# Swapping side chains on a minibinder for a BON domain-containing protein

A tryptophan on one of the target's helices was the landmark of this site, with side chains from two binder helices gathered around it. The target was a BON domain-containing protein from Acidobacteriota, and its partner was a 65-residue minibinder. All structures and binding outcomes here came from computation, and none was measured.

Target sequence: MFKQLCSFVATMALTASIAHAASVDVDDRKDFQVFKDVATSVERYAQFTIFDDVSASVKDGVVTLTGKVTMPYKRDDIGRRVAKVDGVSDVRNQMTVLPVSQFDQELRYRIARSIYNNSNFWNYAIMANPPIHIIVEHGRVTLTGVVQSEVDRMLARSLATQFGALSVTNALKTDAEVSAALEKSE

Starting binder: SDGQELREFLRMYDALLKVMRESERTGISVDPKDLAELEKAFRANDVDEVLRVAERILEKIEAAQ

Co-folded model of the target and the binder:
Amino acid sequence: MFKQLCSFVATMALTASIAHAASVDVDDRKDFQVFKDVATSVERYAQFTIFDDVSASVKDGVVTLTGKVTMPYKRDDIGRRVAKVDGVSDVRNQMTVLPVSQFDQELRYRIARSIYNNSNFWNYAIMANPPIHIIVEHGRVTLTGVVQSEVDRMLARSLATQFGALSVTNALKTDAEVSAALEKSE
Amino acid sequence: SDGQELREFLRMYDALLKVMRESERTGISVDPKDLAELEKAFRANDVDEVLRVAERILEKIEAAQ
Repeated sequence: MFKQLCSFVATMALTASIAHAASVDVDDRKDFQVFKDVATSVERYAQFTIFDDVSASVKDGVVTLTGKVTMPYKRDDIGRRVAKVDGVSDVRNQMTVLPVSQFDQELRYRIARSIYNNSNFWNYAIMANPPIHIIVEHGRVTLTGVVQSEVDRMLARSLATQFGALSVTNALKTDAEVSAALEKSE
Repeated sequence: SDGQELREFLRMYDALLKVMRESERTGISVDPKDLAELEKAFRANDVDEVLRVAERILEKIEAAQ
């Protein structure tokens, strides 16, 4: 069993899916449970939206938060929420705040409309945590999250192509890719 | 205009998100008929109808708690 790979996959974007499995030893199981509870805490944060990207890793009860959020208060709120999760001994809050930019904000909104107003994505739009996240920084777009199929992944990128974006990076993963990665780690 | 259309989309998106998060938080399912009305309004870009249906759903969830 690849315990080292399981430890690496315990770090994942919370927008993507349920936390990757840690290895089966007692310490790894504790960290995996802490990771799952951290993920739940972030997902229940009312201000966490499709414009935010939060990743967590857990090692010996120490949670490292990375990613990019649209407002400073989100970074602070998420850090405080995660610190209250059972089994968390320390939080290293390394999330950054996306720059204040009207250009980026308008681009973010246009892409969200293009994707979530498309009929193929209605089933995603009605989730409590829609899986396609749209991260825009200095005119550069990154799509993150987990989608059901390669067709959805490609369609989302196509719909995200907007006049004025400097680049569009498709960082979406499919359920099959995530499942395959978990099977390999066992 | 594009600006107004974007603001209207965000209002509809915010309303939809509130409904679905409240449904998950409470465990109370959204009535399928209401969800179909919401989809129809959302696809028609009918902001007032989306907000009206979303408010009705939230009231039903509150009453069922």

Each mutant was compared with the parent sequence, meaning the best design up to that point. All swaps were in the binder.

## The middle of helix 1

The first swap, p.Met12Arg, replaced a methionine that had no consistent contact with the target. The way I see it, this was a large loss for predicted binding. No reliable complex emerged, and the old contacts did not explain why.

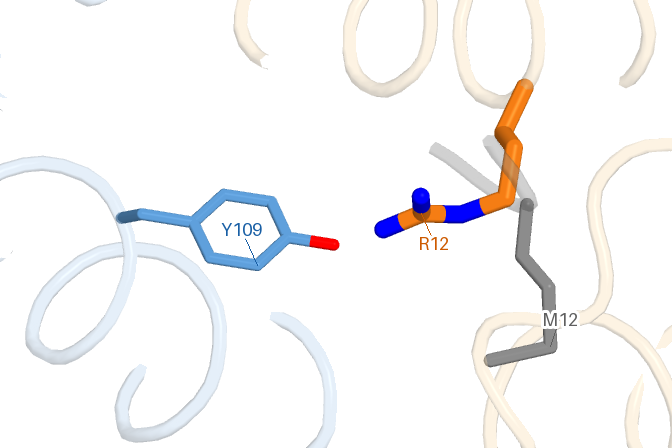
The p.Met12Arg swap with target Tyr109, showing the old side chain in gray, the new one in orange and the target in blue. Dashes in these pictures mark polar contacts in a single prediction; some don't hold up in repeat predictions, and the text doesn't count them.

## Helix 2 against the tryptophan

Binder Glu39 lay against target Trp122 and hydrogen-bonded to it. In the p.Glu39Val mutant, predicted recognition of the target was far poorer than in the parent sequence. The binder could not be placed with confidence. A short, branched hydrocarbon may have suited neither the helix nor a spot previously held by a polar group.

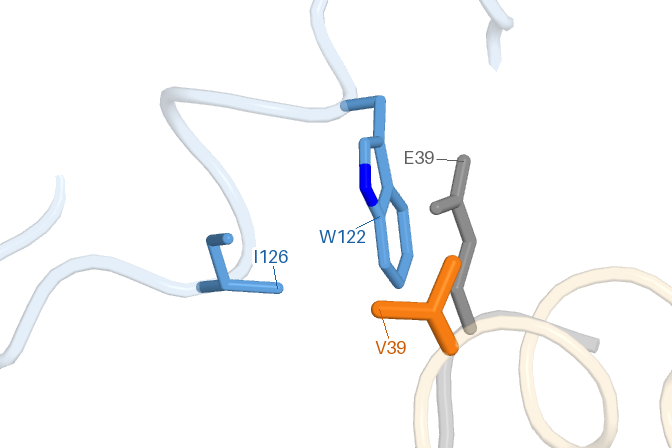
The p.Glu39Val swap beside target Trp122 and Ile126.

The p.Glu39Lys swap reversed the charge of that same glutamate. Think of it as roughly neutral for modelled binding, so the parent sequence stayed. Lysine still rested on target Trp122 without the hydrogen bond, suggesting that neither the bond nor the negative charge was essential.

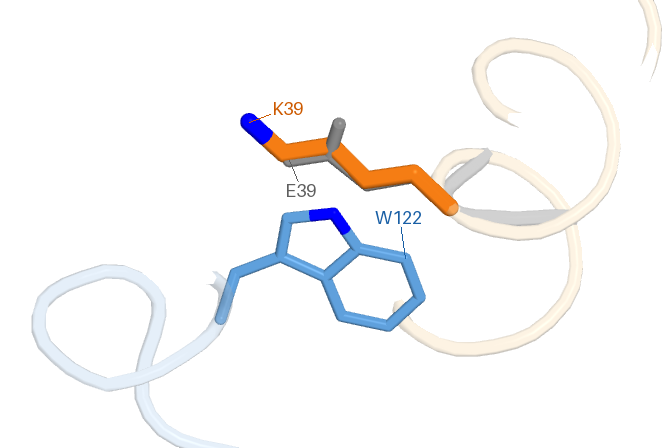
The p.Glu39Lys swap beside target Trp122.

One turn along, p.Phe42Ile removed a ring that sat against target Asn117 and Trp122. I read the prediction as a large loss for binding. No dependable binding mode remained, perhaps because isoleucine could not reproduce the ring's reach and flat face.

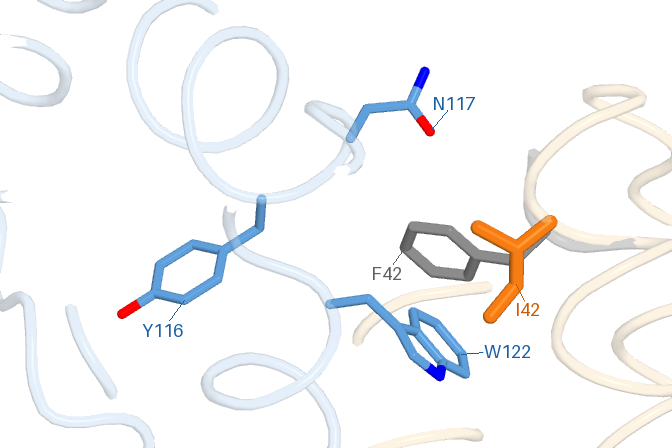
The p.Phe42Ile mutant overlaid on the parent pose, with target Tyr116, Asn117 and Trp122.

## The contact face of helix 1

Binder Phe9 leaned on Ala112 and Arg113 in a target helix. In the p.Phe9Tyr mutant, computed recognition was much poorer than in the parent sequence. The complex became uncertain, and I suspect the added hydroxyl found neither room nor a partner at the ring's tip.

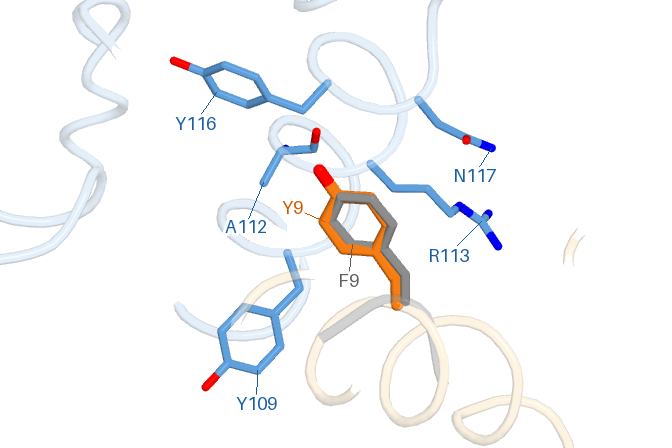
The p.Phe9Tyr mutant overlaid on the parent pose, with target residues including Ala112 and Arg113.

With p.Phe9Lys, the same ring gave way to a flexible, positively charged chain. Think of this as a major downgrade to predicted binding. No convincing arrangement was found, plausibly because aromatic packing was lost and a like charge was brought near target Arg113.

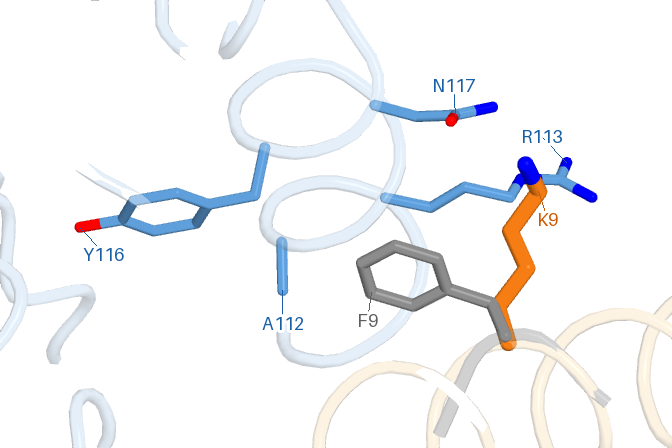
The p.Phe9Lys mutant overlaid on the parent pose, with target Ala112, Arg113, Tyr116 and Asn117.

Further along, p.Arg21Val replaced an arginine that reached into the target's loops. It had hydrogen-bonded to Asn129 and the backbones of Ala46, Phe48 and Ala128, while also resting on Ala128. To my eye, the swap was a heavy loss for modelled binding. The mutant had no reliable placement, presumably because valine's side chain could supply none of those bonds.

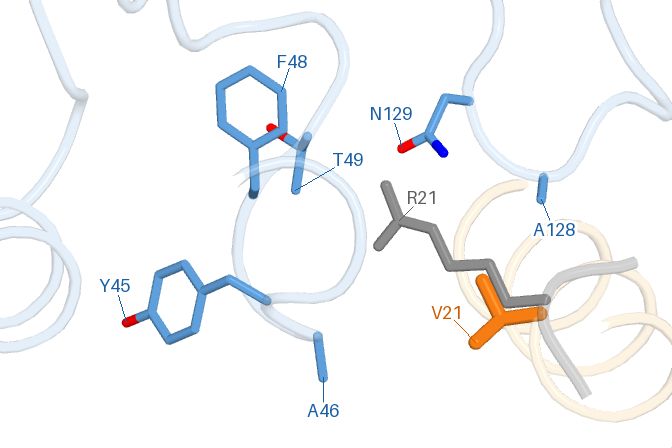
The p.Arg21Val swap among target residues including Ala46, Phe48, Ala128 and Asn129.

Binder Leu10 touched target Tyr109. In the p.Leu10Ala mutant, predicted recognition was greatly improved, and this became the parent sequence. Alanine still touched Tyr109, while binder Phe9 gained contact with that tyrosine and binder Leu6 with target Glu106. Binder Leu6 lost target Arg113, and binder Leu17 lost its packing against target Pro130. The smaller side chain probably let helix 1 settle more comfortably against the target.

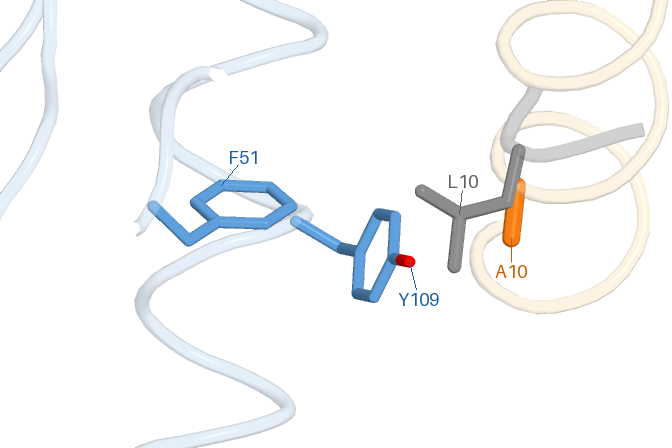
The p.Leu10Ala swap with target Phe51 and Tyr109.

Next, p.Ala10Arg put a long, charged side chain where that methyl group met target Tyr109. Consider it a steep downgrade to expected binding. No trustworthy complex formed, which fitted the idea that space beside the tyrosine was tight.

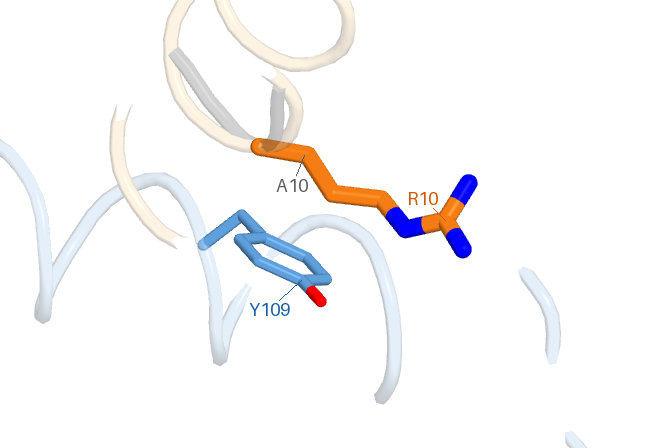
The p.Ala10Arg mutant overlaid on the parent pose, with target Tyr109.

The p.Phe9Asp swap replaced a ring that now touched target Tyr109, Ala112 and Arg113. The way I see it, this was a large loss for predicted binding. The binder's position was left unresolved. A small carboxylate would likely leave the ring's space unfilled and be costly to shield from water, even near an arginine.

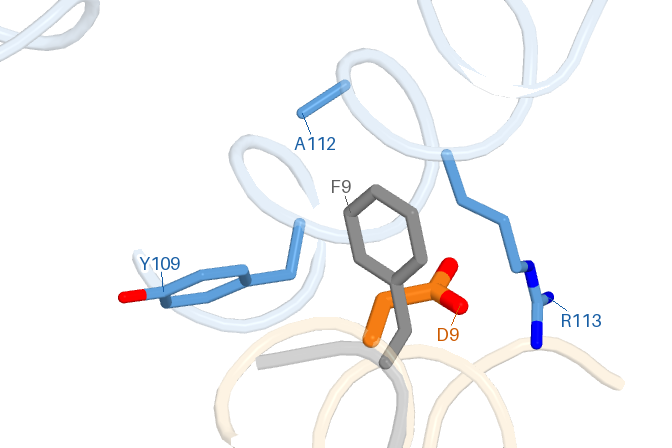
The p.Phe9Asp mutant overlaid on the parent pose, with target Tyr109, Ala112 and Arg113.

## The end of helix 2

The p.Phe42Ile swap was repeated with binder Ala10 in place, again removing the ring from target Asn117 and Trp122. In this mutant, modelled recognition was far poorer than in the parent sequence. Once more there was no credible complex, suggesting that the ring mattered in both backgrounds.

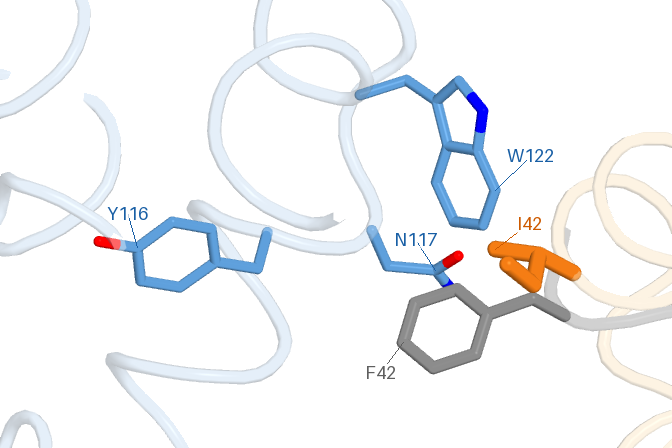
The p.Phe42Ile mutant overlaid on the Ala10 parent pose, with target Tyr116, Asn117 and Trp122.

Next door, p.Arg43Met replaced an arginine whose only partner was target Ser119. Think of it as an upgrade to predicted binding, and it was carried forward. Methionine kept that contact and added target Asn117, Asn118 and Trp122. Its flexible, uncharged chain apparently fitted this surface more closely.

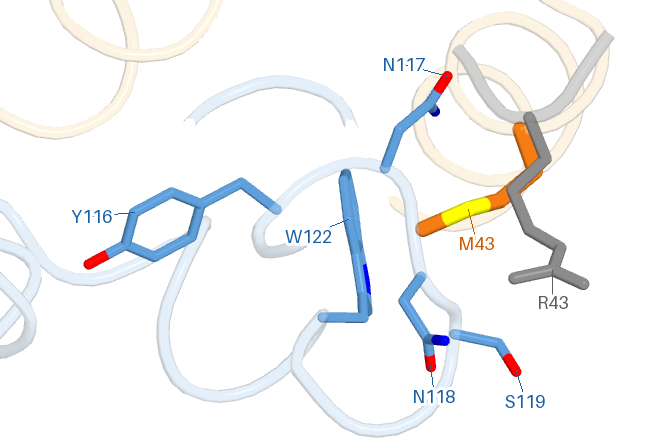
The p.Arg43Met swap with target Tyr116, Asn117, Asn118, Ser119 and Trp122.

Then p.Glu39Met replaced the glutamate that still touched and hydrogen-bonded to target Trp122. I read this as a large loss for computed binding. Methionine kept the packing without the bond, but so had lysine, so the contacts alone did not explain the result. The position may have needed a polar tip.

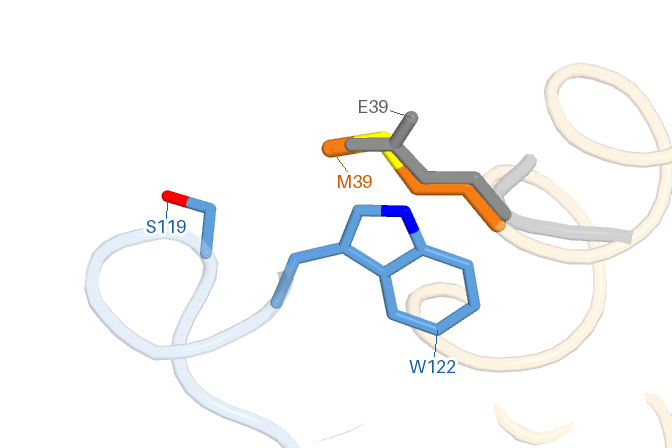
The p.Glu39Met swap beside target Ser119 and Trp122.

## Around target Asn117 and the neighboring surface

One mutant combined p.Met12Arg and p.Leu17Gln on helix 1. Met12 had no regular target partner, and Leu17 only grazed target Met127, Ala128 and Pro130. In this mutant, predicted recognition improved over the parent sequence, and both swaps were kept.

Arg12 hydrogen-bonded to target Asn117, while Gln17 bonded to the backbone of target Met127 and lay against Pro130. Binder Tyr13 also gained contact with target Tyr116, and binder Arg21 added a bond to the backbone of target Tyr45. The new polar contacts plausibly helped, but neither swap could take the credit alone. Arg12 had fared badly in the starting binder, so its effect seemed to depend on Gln17, the swaps already kept, or both.

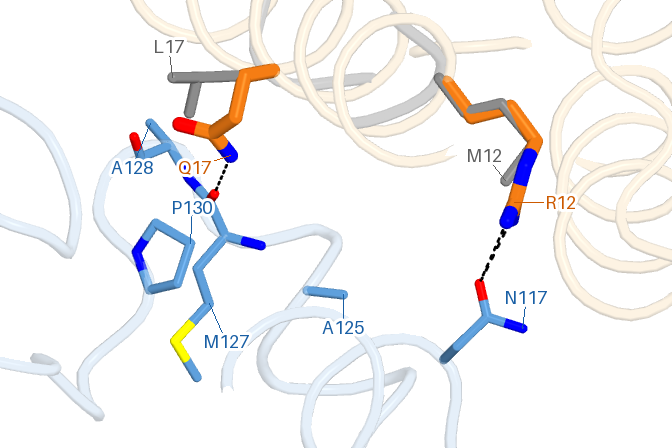
The p.Met12Arg and p.Leu17Gln swaps with target Asn117, Ala125, Met127, Ala128 and Pro130.

The p.Phe9Trp swap enlarged a ring that by then contacted target Tyr109, Ala112, Arg113 and Asn117. Think of it as about neutral for predicted binding, and Phe9 stayed. Tryptophan kept the first three contacts and hydrogen-bonded to Asn117, but binder Arg12 lost its own bond there and binder Tyr13 lost target Tyr116. The gains and losses may have cancelled.

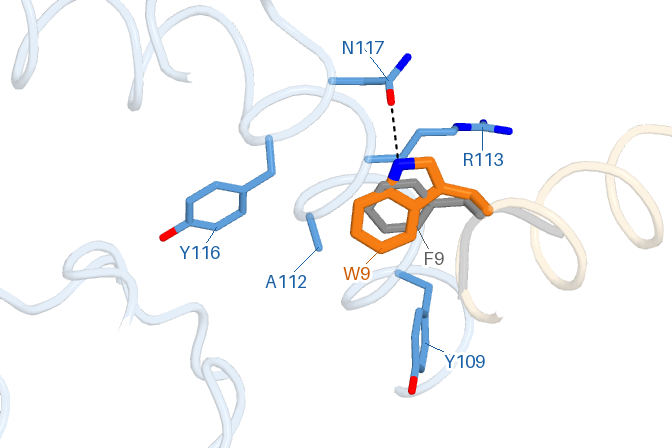
The p.Phe9Trp swap with target Tyr109, Ala112, Arg113, Tyr116 and Asn117.

Another mutant paired p.Glu8Asp on helix 1 with p.Asn45Gly in a binder loop. Glu8 had no lasting target contact, whereas Asn45 hydrogen-bonded to target Asn117. The way I see it, the pair was a non-event for modelled binding, and it was not kept. Neither new residue engaged the target steadily, so that bond appeared dispensable, unless the two swaps offset each other.

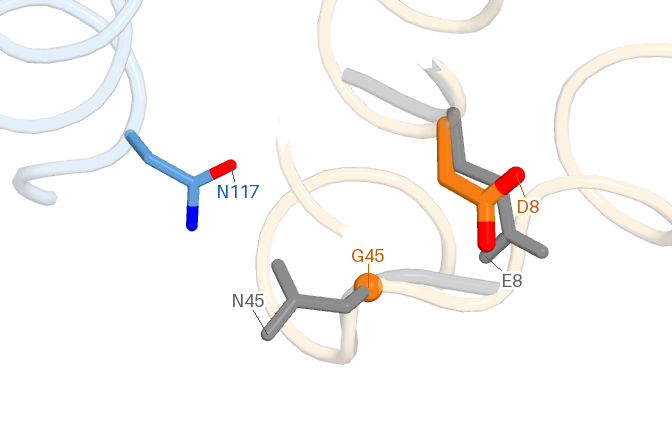
The p.Glu8Asp and p.Asn45Gly swaps with target Asn117.

The p.Glu39Tyr swap put a phenol in place of the glutamate bonded to target Trp122. In this mutant, predicted recognition was about equal to that of the parent sequence, which was retained. Tyrosine rested on target Ser119 and Trp122 without the hydrogen bond. Like glutamate and lysine, and unlike valine and methionine, it had a polar end, which may explain why it was tolerated.

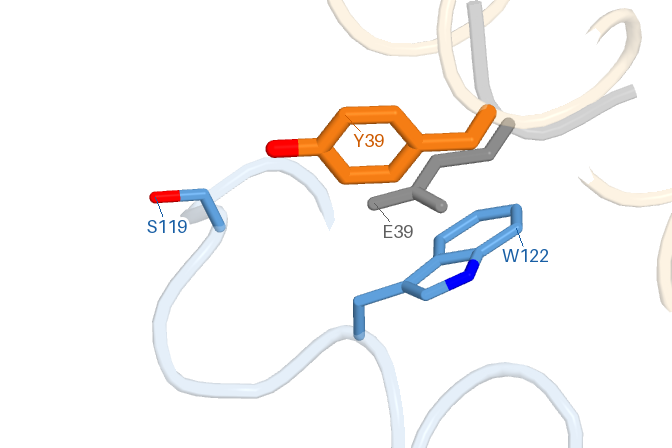
The p.Glu39Tyr swap beside target Ser119 and Trp122.

## The whole interface

The best design in the series carried p.Leu10Ala, p.Met12Arg, p.Leu17Gln and p.Arg43Met. Its predicted binding was far better than the starting binder's, and its interface was modelled with confidence.

Final binder: SDGQELREFARRYDALQKVMRESERTGISVDPKDLAELEKAFMANDVDEVLRVAERILEKIEAAQ

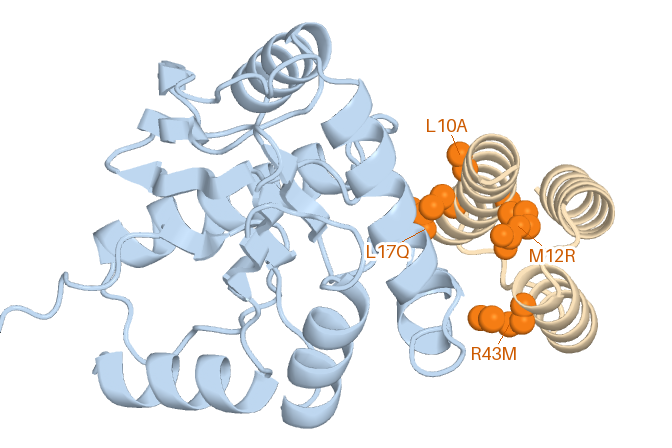
The final complex, with the target in pale blue, the binder in pale orange and side chains that differ from the start as orange spheres.

On binder helix 1, the predictions favored a small residue at position 10 against target Tyr109, beside phenylalanine or tryptophan at 9. They favored arginine at 21 for bonding to the target's loop backbones. Arg12 and Gln17 were favored as a hydrogen-bonding pair of additions in a binder that already had Ala10 and Met43.

Around target Trp122, they favored phenylalanine at binder position 42, methionine at 43 and a long, polar-tipped side chain at 39. Binder Tyr13, Leu16, Met20 and Leu35 supplied further packing but were never varied.

The predictions argued against tyrosine, lysine or aspartate at binder position 9, bulk at 10, and Arg12 alone in the starting sequence. They also disfavored valine at 21, valine or methionine at 39, and isoleucine at 42.